Nanobody substitutions against 2-amino-4-hydroxy-6-hydroxymethyldihydropteridine pyrophosphokinase

The target is 2-amino-4-hydroxy-6-hydroxymethyldihydropteridine pyrophosphokinase from Flavobacteriales: MKEGKKIVLSIGTNQGDKLENIVQCIQLIKEKIGMVTQVSKIYQTPSWGFESDPFFNCALELVSNKTPIETLELALAIEQEMGRTRSEQLGYQSRIIDIDLILFGNEVVDSEQLQLPHPLMQERKFVLLPLTDLNLDWEHPILKQSIPVLLENCSDQSECVVVQALAFL

The starting nanobody, numbered sequentially along its chain, is: QVQLQESGGGLVQAGGSLRLSCAASGFTVSRYTMGWYRQAPGKEREFVAWIFPTGSTYYADSVKGRFTISRDNAKNTVYLQMNSLKPEDTAVYYCARIIYDLRTRTYYWGQGTQVTVSS

The predicted pose of the binder on its target:
Amino acid sequence: MKEGKKIVLSIGTNQGDKLENIVQCIQLIKEKIGMVTQVSKIYQTPSWGFESDPFFNCALELVSNKTPIETLELALAIEQEMGRTRSEQLGYQSRIIDIDLILFGNEVVDSEQLQLPHPLMQERKFVLLPLTDLNLDWEHPILKQSIPVLLENCSDQSECVVVQALAFL
Amino acid sequence: QVQLQESGGGLVQAGGSLRLSCAASGFTVSRYTMGWYRQAPGKEREFVAWIFPTGSTYYADSVKGRFTISRDNAKNTVYLQMNSLKPEDTAVYYCARIIYDLRTRTYYWGQGTQVTVSS
């Protein structure tokens, strides 16, 4: 019997020490969600509007026994924990990390709280580009396309540039 | 149309208890992450508690052990039981439905209910 499922998460941050935020987030994911098996390069990607800094984004592959909804709940708790730590330092509360579920093996989930594979993944370069670093042997179960083909067909013209190649050991 | 209606706020002495209710319409509360937030005058709105679709809960450190979030799925209502209240708990309390999406968490808010804790 297969004990764990492969999960892919997209991580983003546009506040504070962005590299440290990503490192801390990955550590919490290892502790609370599952075994991280691959980490993409870190990319600088555009934010929404002129009022915020650019994002740093990366993607993770992990193996976990958690269900899709349990994974979402743990991700939200990690986001809140990281925001609380920042609030204690600065005296106000904000969300400093985004942990987005992108895919969960070959599963298709369509519930009110969660859709997997994420229904907008094929339209977002900040999602697709980091995924190409993970060497996924995966075909989108609905669109019937690989990650490189999804990226080639993506209409998002955003400029995404490599900031850091993390050695994952 | 999504609506959230809070009730149960009021004036209470320090050390007392109060139970807030959030009646929801237009959606099923058990299918979403639901929460309570609060905002004191001149301060940012802050997280108090979540109840997840699984029924699991998560609390801000400042309220752990004193507050309990729960829901009644038959009444489509979320509750916040607040015990051992302190003057610093004085705030407008908001019920929220949280929608998860890429790079964003979309909040649908109620109107709020005032809680005032006197010393």
């Amino acid at each position: 019997m297969k004990e764990g499922k492969k999960i892919v998460l997209s991580i983003g941050t546009n506040q504070g020490d962005k590299l440290e935020n990503i490192v801390q987030c990955i550590q919490l994911i290892k502790e609370k969600i599952g075994m991280v098996t691959q980490v993409s390069k870190i990319y600088q990607t555009p934010s929404w509007g002129f009022e915020s800094d650019p994002f740093f984004n990366c993607a993770l592959e992990l193996v976990s026994n958690k269900t899709p909804i349990e994974t979402l709940e743990l991700a939200l708790a990690i986001e809140q924990e990281m925001g609380r730590t920042r609030s204690e330092q600065l005296g106000y509360q904000s969300r400093i990390i985004d942990i987005d579920l992108i895919l969960f093996g070959n599963e298709v989930v369509d519930s009110e709280q969660l859709q997997l594979p994420h229904p907008l993944m094929q339209e977002r370069k900040f999602v697709l580009l980091p995924l190409t670093d993970l060497n996924l042997d995966w075909e989108h179960p609905i669109l019937k396309q690989s990650i490189p083909v999804l990226l080639e067909n993506c209409s998002d013209q955003s400029e995404c540039v490599v900031v850091q190649a993390l050695a994952f050991l | 149309q999504v609506q959230l209606q809070e009730s149960g706020g009021g004036l209470v002495q320090a050390g007392g208890s109060l139970r807030l209710s959030c009646a929801a319409s237009g959606f099923t509360v058990s299918r979403y992450t639901m929460g309570w937030y609060r905002q004191a005058p001149g301060k940012e709105r802050e997280f108090v508690a979540w109840i997840f679709p699984t029924g699991s809960t998560y609390y801000a450190d400042s309220v752990k052990g004193r507050f309990t979030i729960s829901r009644d799925n038959a009444k489509n209502t979320v509750y916040l039981q607040m015990n051992s209240l302190k003057p610093e708990d004085t705030a407008v309390y908001y019920c929220a439905r949280i929608i998860y999406d890429l790079r964003t968490r979309t909040y649908y808010w109620g109107q709020g209910t005032q809680v005032t804790v006197s010393s």

All structures and binding changes described here are computed predictions, not experimental observations.

The first candidate makes F52R in the binder's CDR2, where phenylalanine rests against E73 and L76 on a target helix. It scores far below the starting design, which remains the incumbent. The variant cannot be placed reliably, but a flexible, charged arginine may be a poor substitute for the ring, even beside a glutamate.

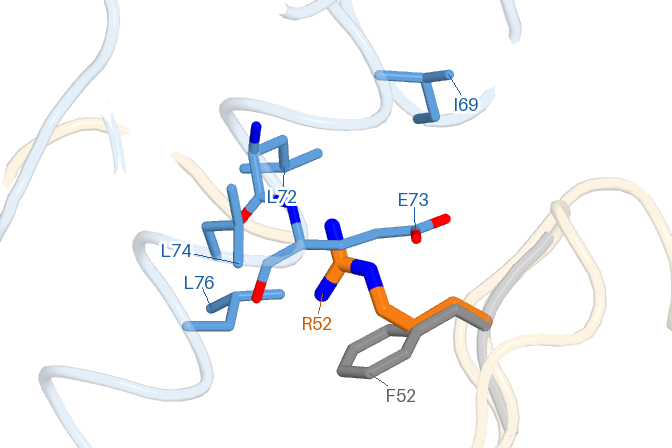
F52R laid onto the earlier pose, with the old side chain gray, the new one orange, and target I69, L72, E73, L74 and L76 blue. Here and below, any dashes link polar atoms that lie close in one sampled model; the discussion ignores those that don't recur across predictions.

L102N and R105Y change CDR3 together. Binder L102 touches target D100, H118, L120, F126 and V127, while binder R105 forms salt bridges with target E79 and D100. Predicted binding is much weaker, and no dependable pose emerges. Making a hydrophobic contact polar and removing a paired charge could each be responsible.

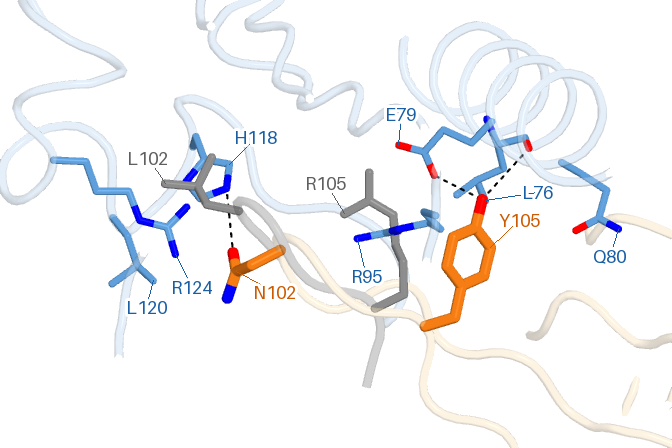
R105Y and L102N, with target L76, E79, R95, H118 and L120.

The next candidate pairs R31K in CDR1 with Y58V in CDR2. The arginine forms a salt bridge with target E112, and the tyrosine lies against target A77 and Q80. Predicted affinity is essentially unchanged, so the incumbent stays. Lysine touches E112 without the bridge, and valine reaches only A77, suggesting that neither original side chain is essential.

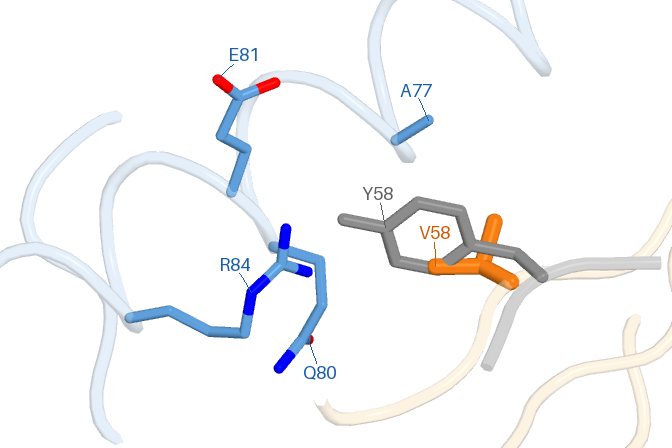
Y58V beside target A77, Q80, E81 and R84.

Y100M and L102W both fall in CDR3. Binder Y100 contacts target L72, I99 and D100 and hydrogen-bonds to the backbone of target I99 and L101; binder L102 occupies the patch around target H118 and V127. The pair is expected to hurt badly. With the pose uncertain, lost hydrogen bonds and crowding by tryptophan are only possible explanations.

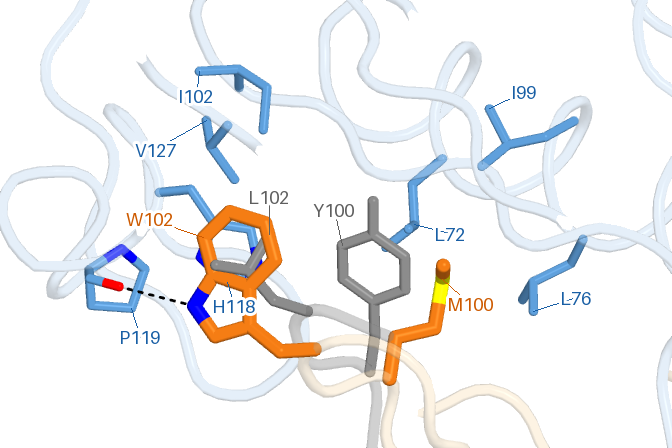
L102W and Y100M, with target L72, I99, H118 and V127.

L102I alone alters the leucine that meets target D100, H118, L120, F126 and V127. This candidate scores below the incumbent. Isoleucine gains target I102 but gives up L120, and binder Y100 loses its contact with target D100. Since both side chains are hydrophobic and equal in size, the site seems sensitive to shape.

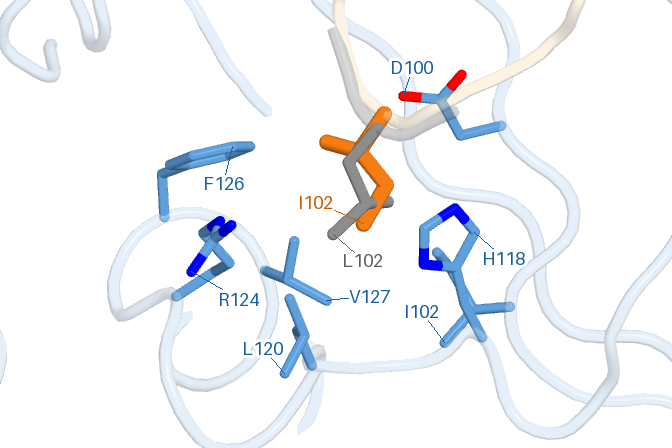
L102I among target D100, I102, H118, L120, F126 and V127.

R31K returns alongside P53L in CDR2. The arginine pairs with target E112, and the proline touches target Q113. Predicted binding is stronger, and the candidate becomes the incumbent with both substitutions. Lysine keeps the salt bridge here, while leucine retains Q113 and takes over contact with target I69 from binder T54. That hydrophobic contact is a plausible source of the gain, although P53L is never tried alone.

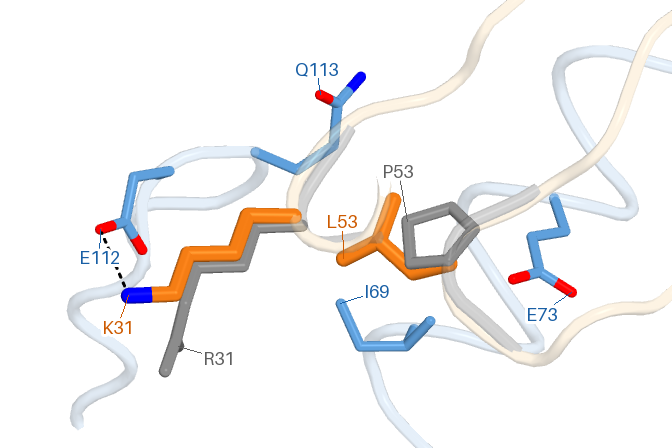
P53L and R31K, with target I69, E73, E112 and Q113.

K31L replaces the lysine now paired with target E112. Predicted affinity is lower. Leucine still touches the glutamate but cannot form a salt bridge, while binder Y32 gains a hydrogen bond to it and binder Y100 reaches target L114. These additions apparently do not make up for losing a positive charge beside an acidic residue.

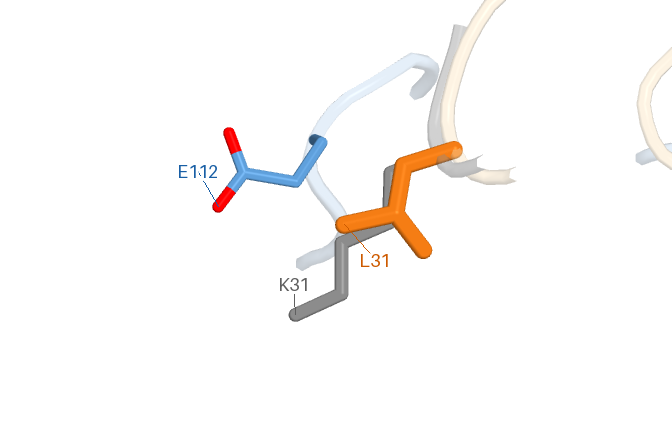
K31L beside target E112.

I98L changes a CDR3 residue whose only contact is a hydrogen bond from its backbone to target Q113. The substitution is expected to help and is carried forward. Leucine keeps that bond and reaches target L76, and binder Y100 gains target L114. Moving the branch farther along the side chain probably lets it meet the helix's hydrophobic surface.

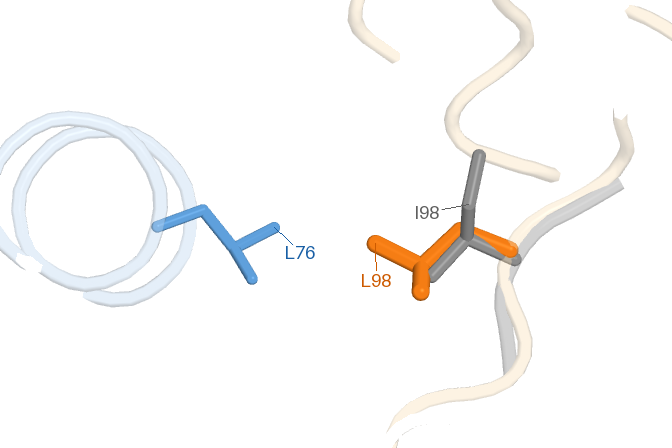
I98L beside target L76.

R103F replaces a CDR3 arginine that hydrogen-bonds to target T45, N57 and the P46 backbone while lying against target W48, F55 and F126. The candidate scores far below the incumbent. Phenylalanine retains only F126, and binder T104 also loses target W48. Despite its aromatic lining, this site appears to need arginine's reach and hydrogen-bond donors.

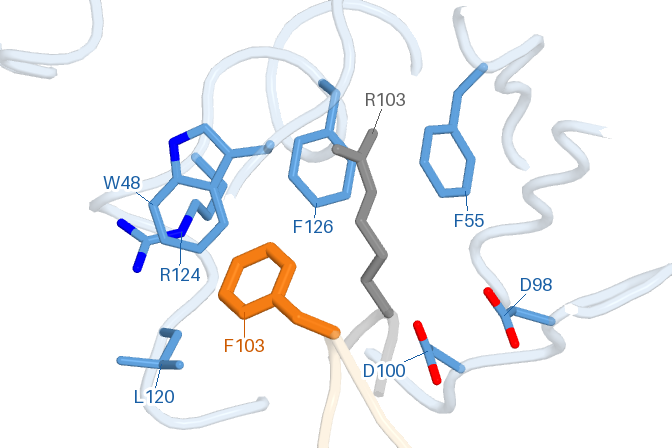
R103F among target W48, F55, D100 and F126.

L53K and R105L come next. Binder L53 touches target I69 and Q113, and binder R105 bridges to target E79 and D100 and hydrogen-bonds to the target I99 backbone. Predicted affinity is much lower, with no trustworthy pose. A charge beside a hydrophobic residue and a hydrophobic residue between acids may both be mismatches.

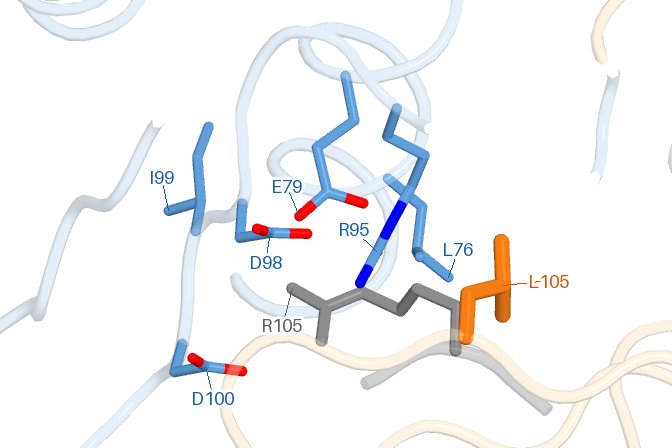
R105L, with target E79, R95, I99 and D100.

Another candidate combines T33I in CDR1 with L53V and Y58V. The threonine hydrogen-bonds to target Q113 through both backbone and side chain, the leucine touches target I69 and Q113, and the tyrosine meets target A77 and Q80. It scores above the incumbent, and all three substitutions are kept. Binder I33 preserves the backbone bond and settles against target L72 and Q113. Binder V53 holds I69 and adds a backbone hydrogen bond to target E73, while binder V58 only grazes the helix. Elsewhere, binder L102 gains target R124 and binder F52 loses target L76. The added packing and backbone bond may explain the gain, but no single substitution can be credited.

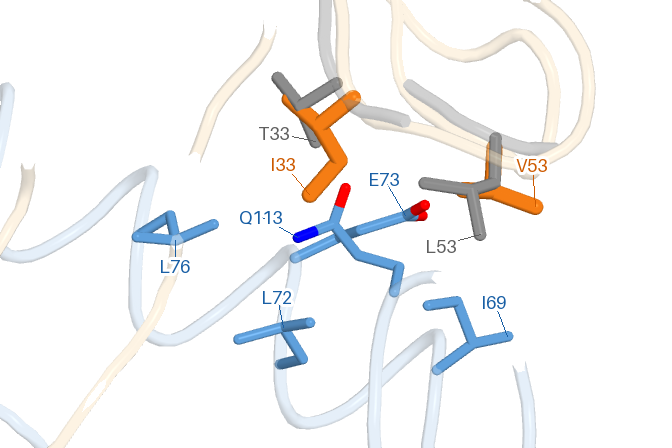
T33I and L53V, with target I69, L72, E73, L76 and Q113.

I33T and L98I restore two starting residues, replacing side chains that touch target L72 and Q113, and target L76, respectively. Predicted binding is weaker. Both positions keep only their backbone bonds to Q113, and binder Y100 loses its bond to target I99. Reduced hydrophobic packing is the likely cause, consistent with the I98L result, though position 33's share is unresolved.

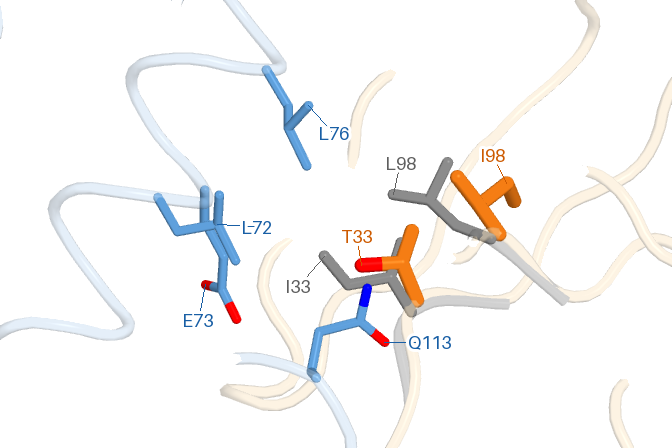
I33T and L98I, with target L72, E73, L76 and Q113.

R105A shortens the arginine that pairs with target E79 and D100, bonds to the target I99 backbone and sits near the like-charged target R95. This is expected to hurt greatly. Alanine merely brushes target G91 and R95, and binder I33 and L98 lose their contacts with target L72 and L76. Arginine's polar interactions seem to outweigh any repulsion and may also steady the surrounding interface.

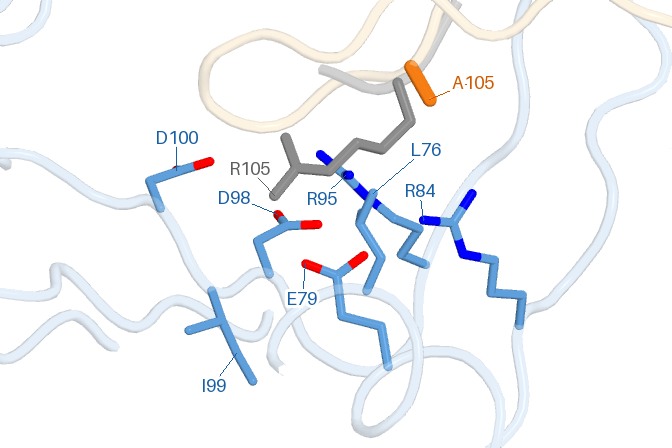
R105A among target E79, R95, I99 and D100.

T54Y, L98F and R105Y introduce three aromatic rings. The CDR2 threonine hydrogen-bonds to target E73, the leucine rests on target L76, and the arginine pairs with target E79 and D100. Predicted binding is far weaker, and the complex cannot be modelled with confidence. Losing the arginine could be enough, given R105A, so little can be concluded about the other two substitutions.

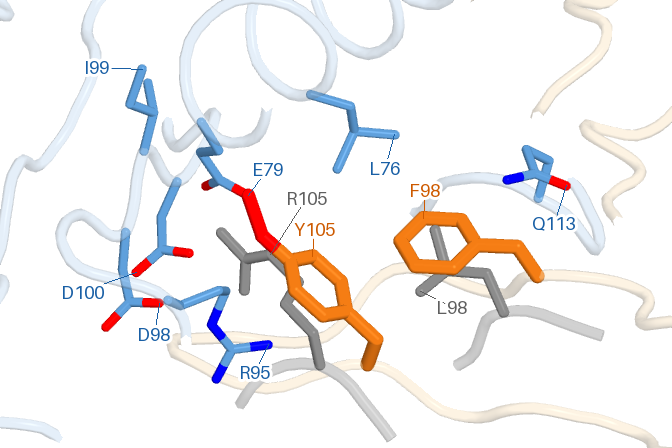
R105Y and L98F, with target L76, E79, D100 and Q113.

I33P, D101K and L102Y alter CDR1 and CDR3. Binder I33 contacts target L72 and Q113, binder D101 hydrogen-bonds to target H118, and binder L102 sits among target D100, H118, L120, R124 and V127. Predicted affinity is far lower. The pose shifts, leaving proline scarcely in reach of Q113 and lysine just skimming target E112, while tyrosine meets target Q115, H118 and P119. Proline's missing backbone donor, the charge reversal and tyrosine's bulk could all contribute.

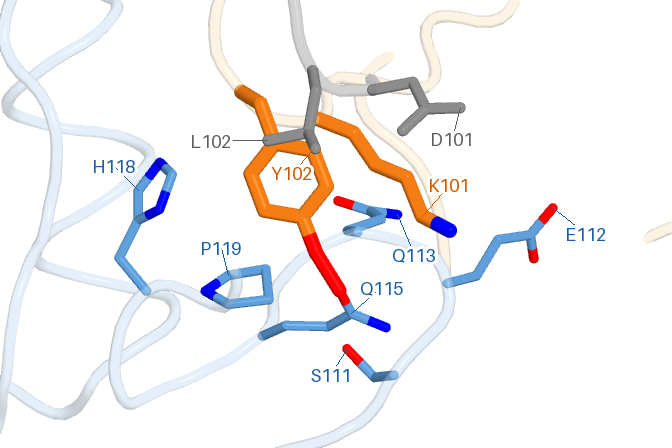
L102Y and D101K with the old binder laid onto the new pose, showing target E112, Q115, H118 and P119.

The best design carries R31K, T33I, P53V, Y58V and I98L relative to the start, scores far above it and has a confidently predicted interface: QVQLQESGGGLVQAGGSLRLSCAASGFTVSKYIMGWYRQAPGKEREFVAWIFVTGSTVYADSVKGRFTISRDNAKNTVYLQMNSLKPEDTAVYYCARLIYDLRTRTYYWGQGTQVTVSS

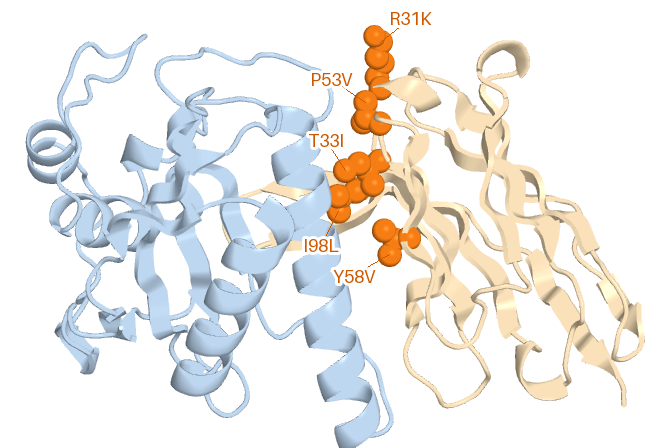
The whole final complex, with the target pale blue, the binder pale orange and side chains that differ from the start as orange spheres.

The predictions favor a binder anchored by two CDR3 arginines: R103, which hydrogen-bonds to target T45, P46 and N57 amid aromatic residues, and R105, which pairs with target E79 and D100. They prefer leucine to isoleucine both at binder position 102, near target H118 and L120, and at position 98, against target L76. Binder T54, Y100 and D101 make hydrogen bonds that look worth preserving, though each is changed only alongside other residues.

Around that core, the predictions favor a positive charge at binder position 31 near target E112 and, on evidence from combined substitutions, aliphatic side chains at 33 and 53 facing target L72 and I69. Binder position 58 appears tolerant of a smaller residue. They argue against removing either anchoring arginine or replacing binder F52 with arginine and, less directly, against polar or bulky aromatic residues at binder position 102.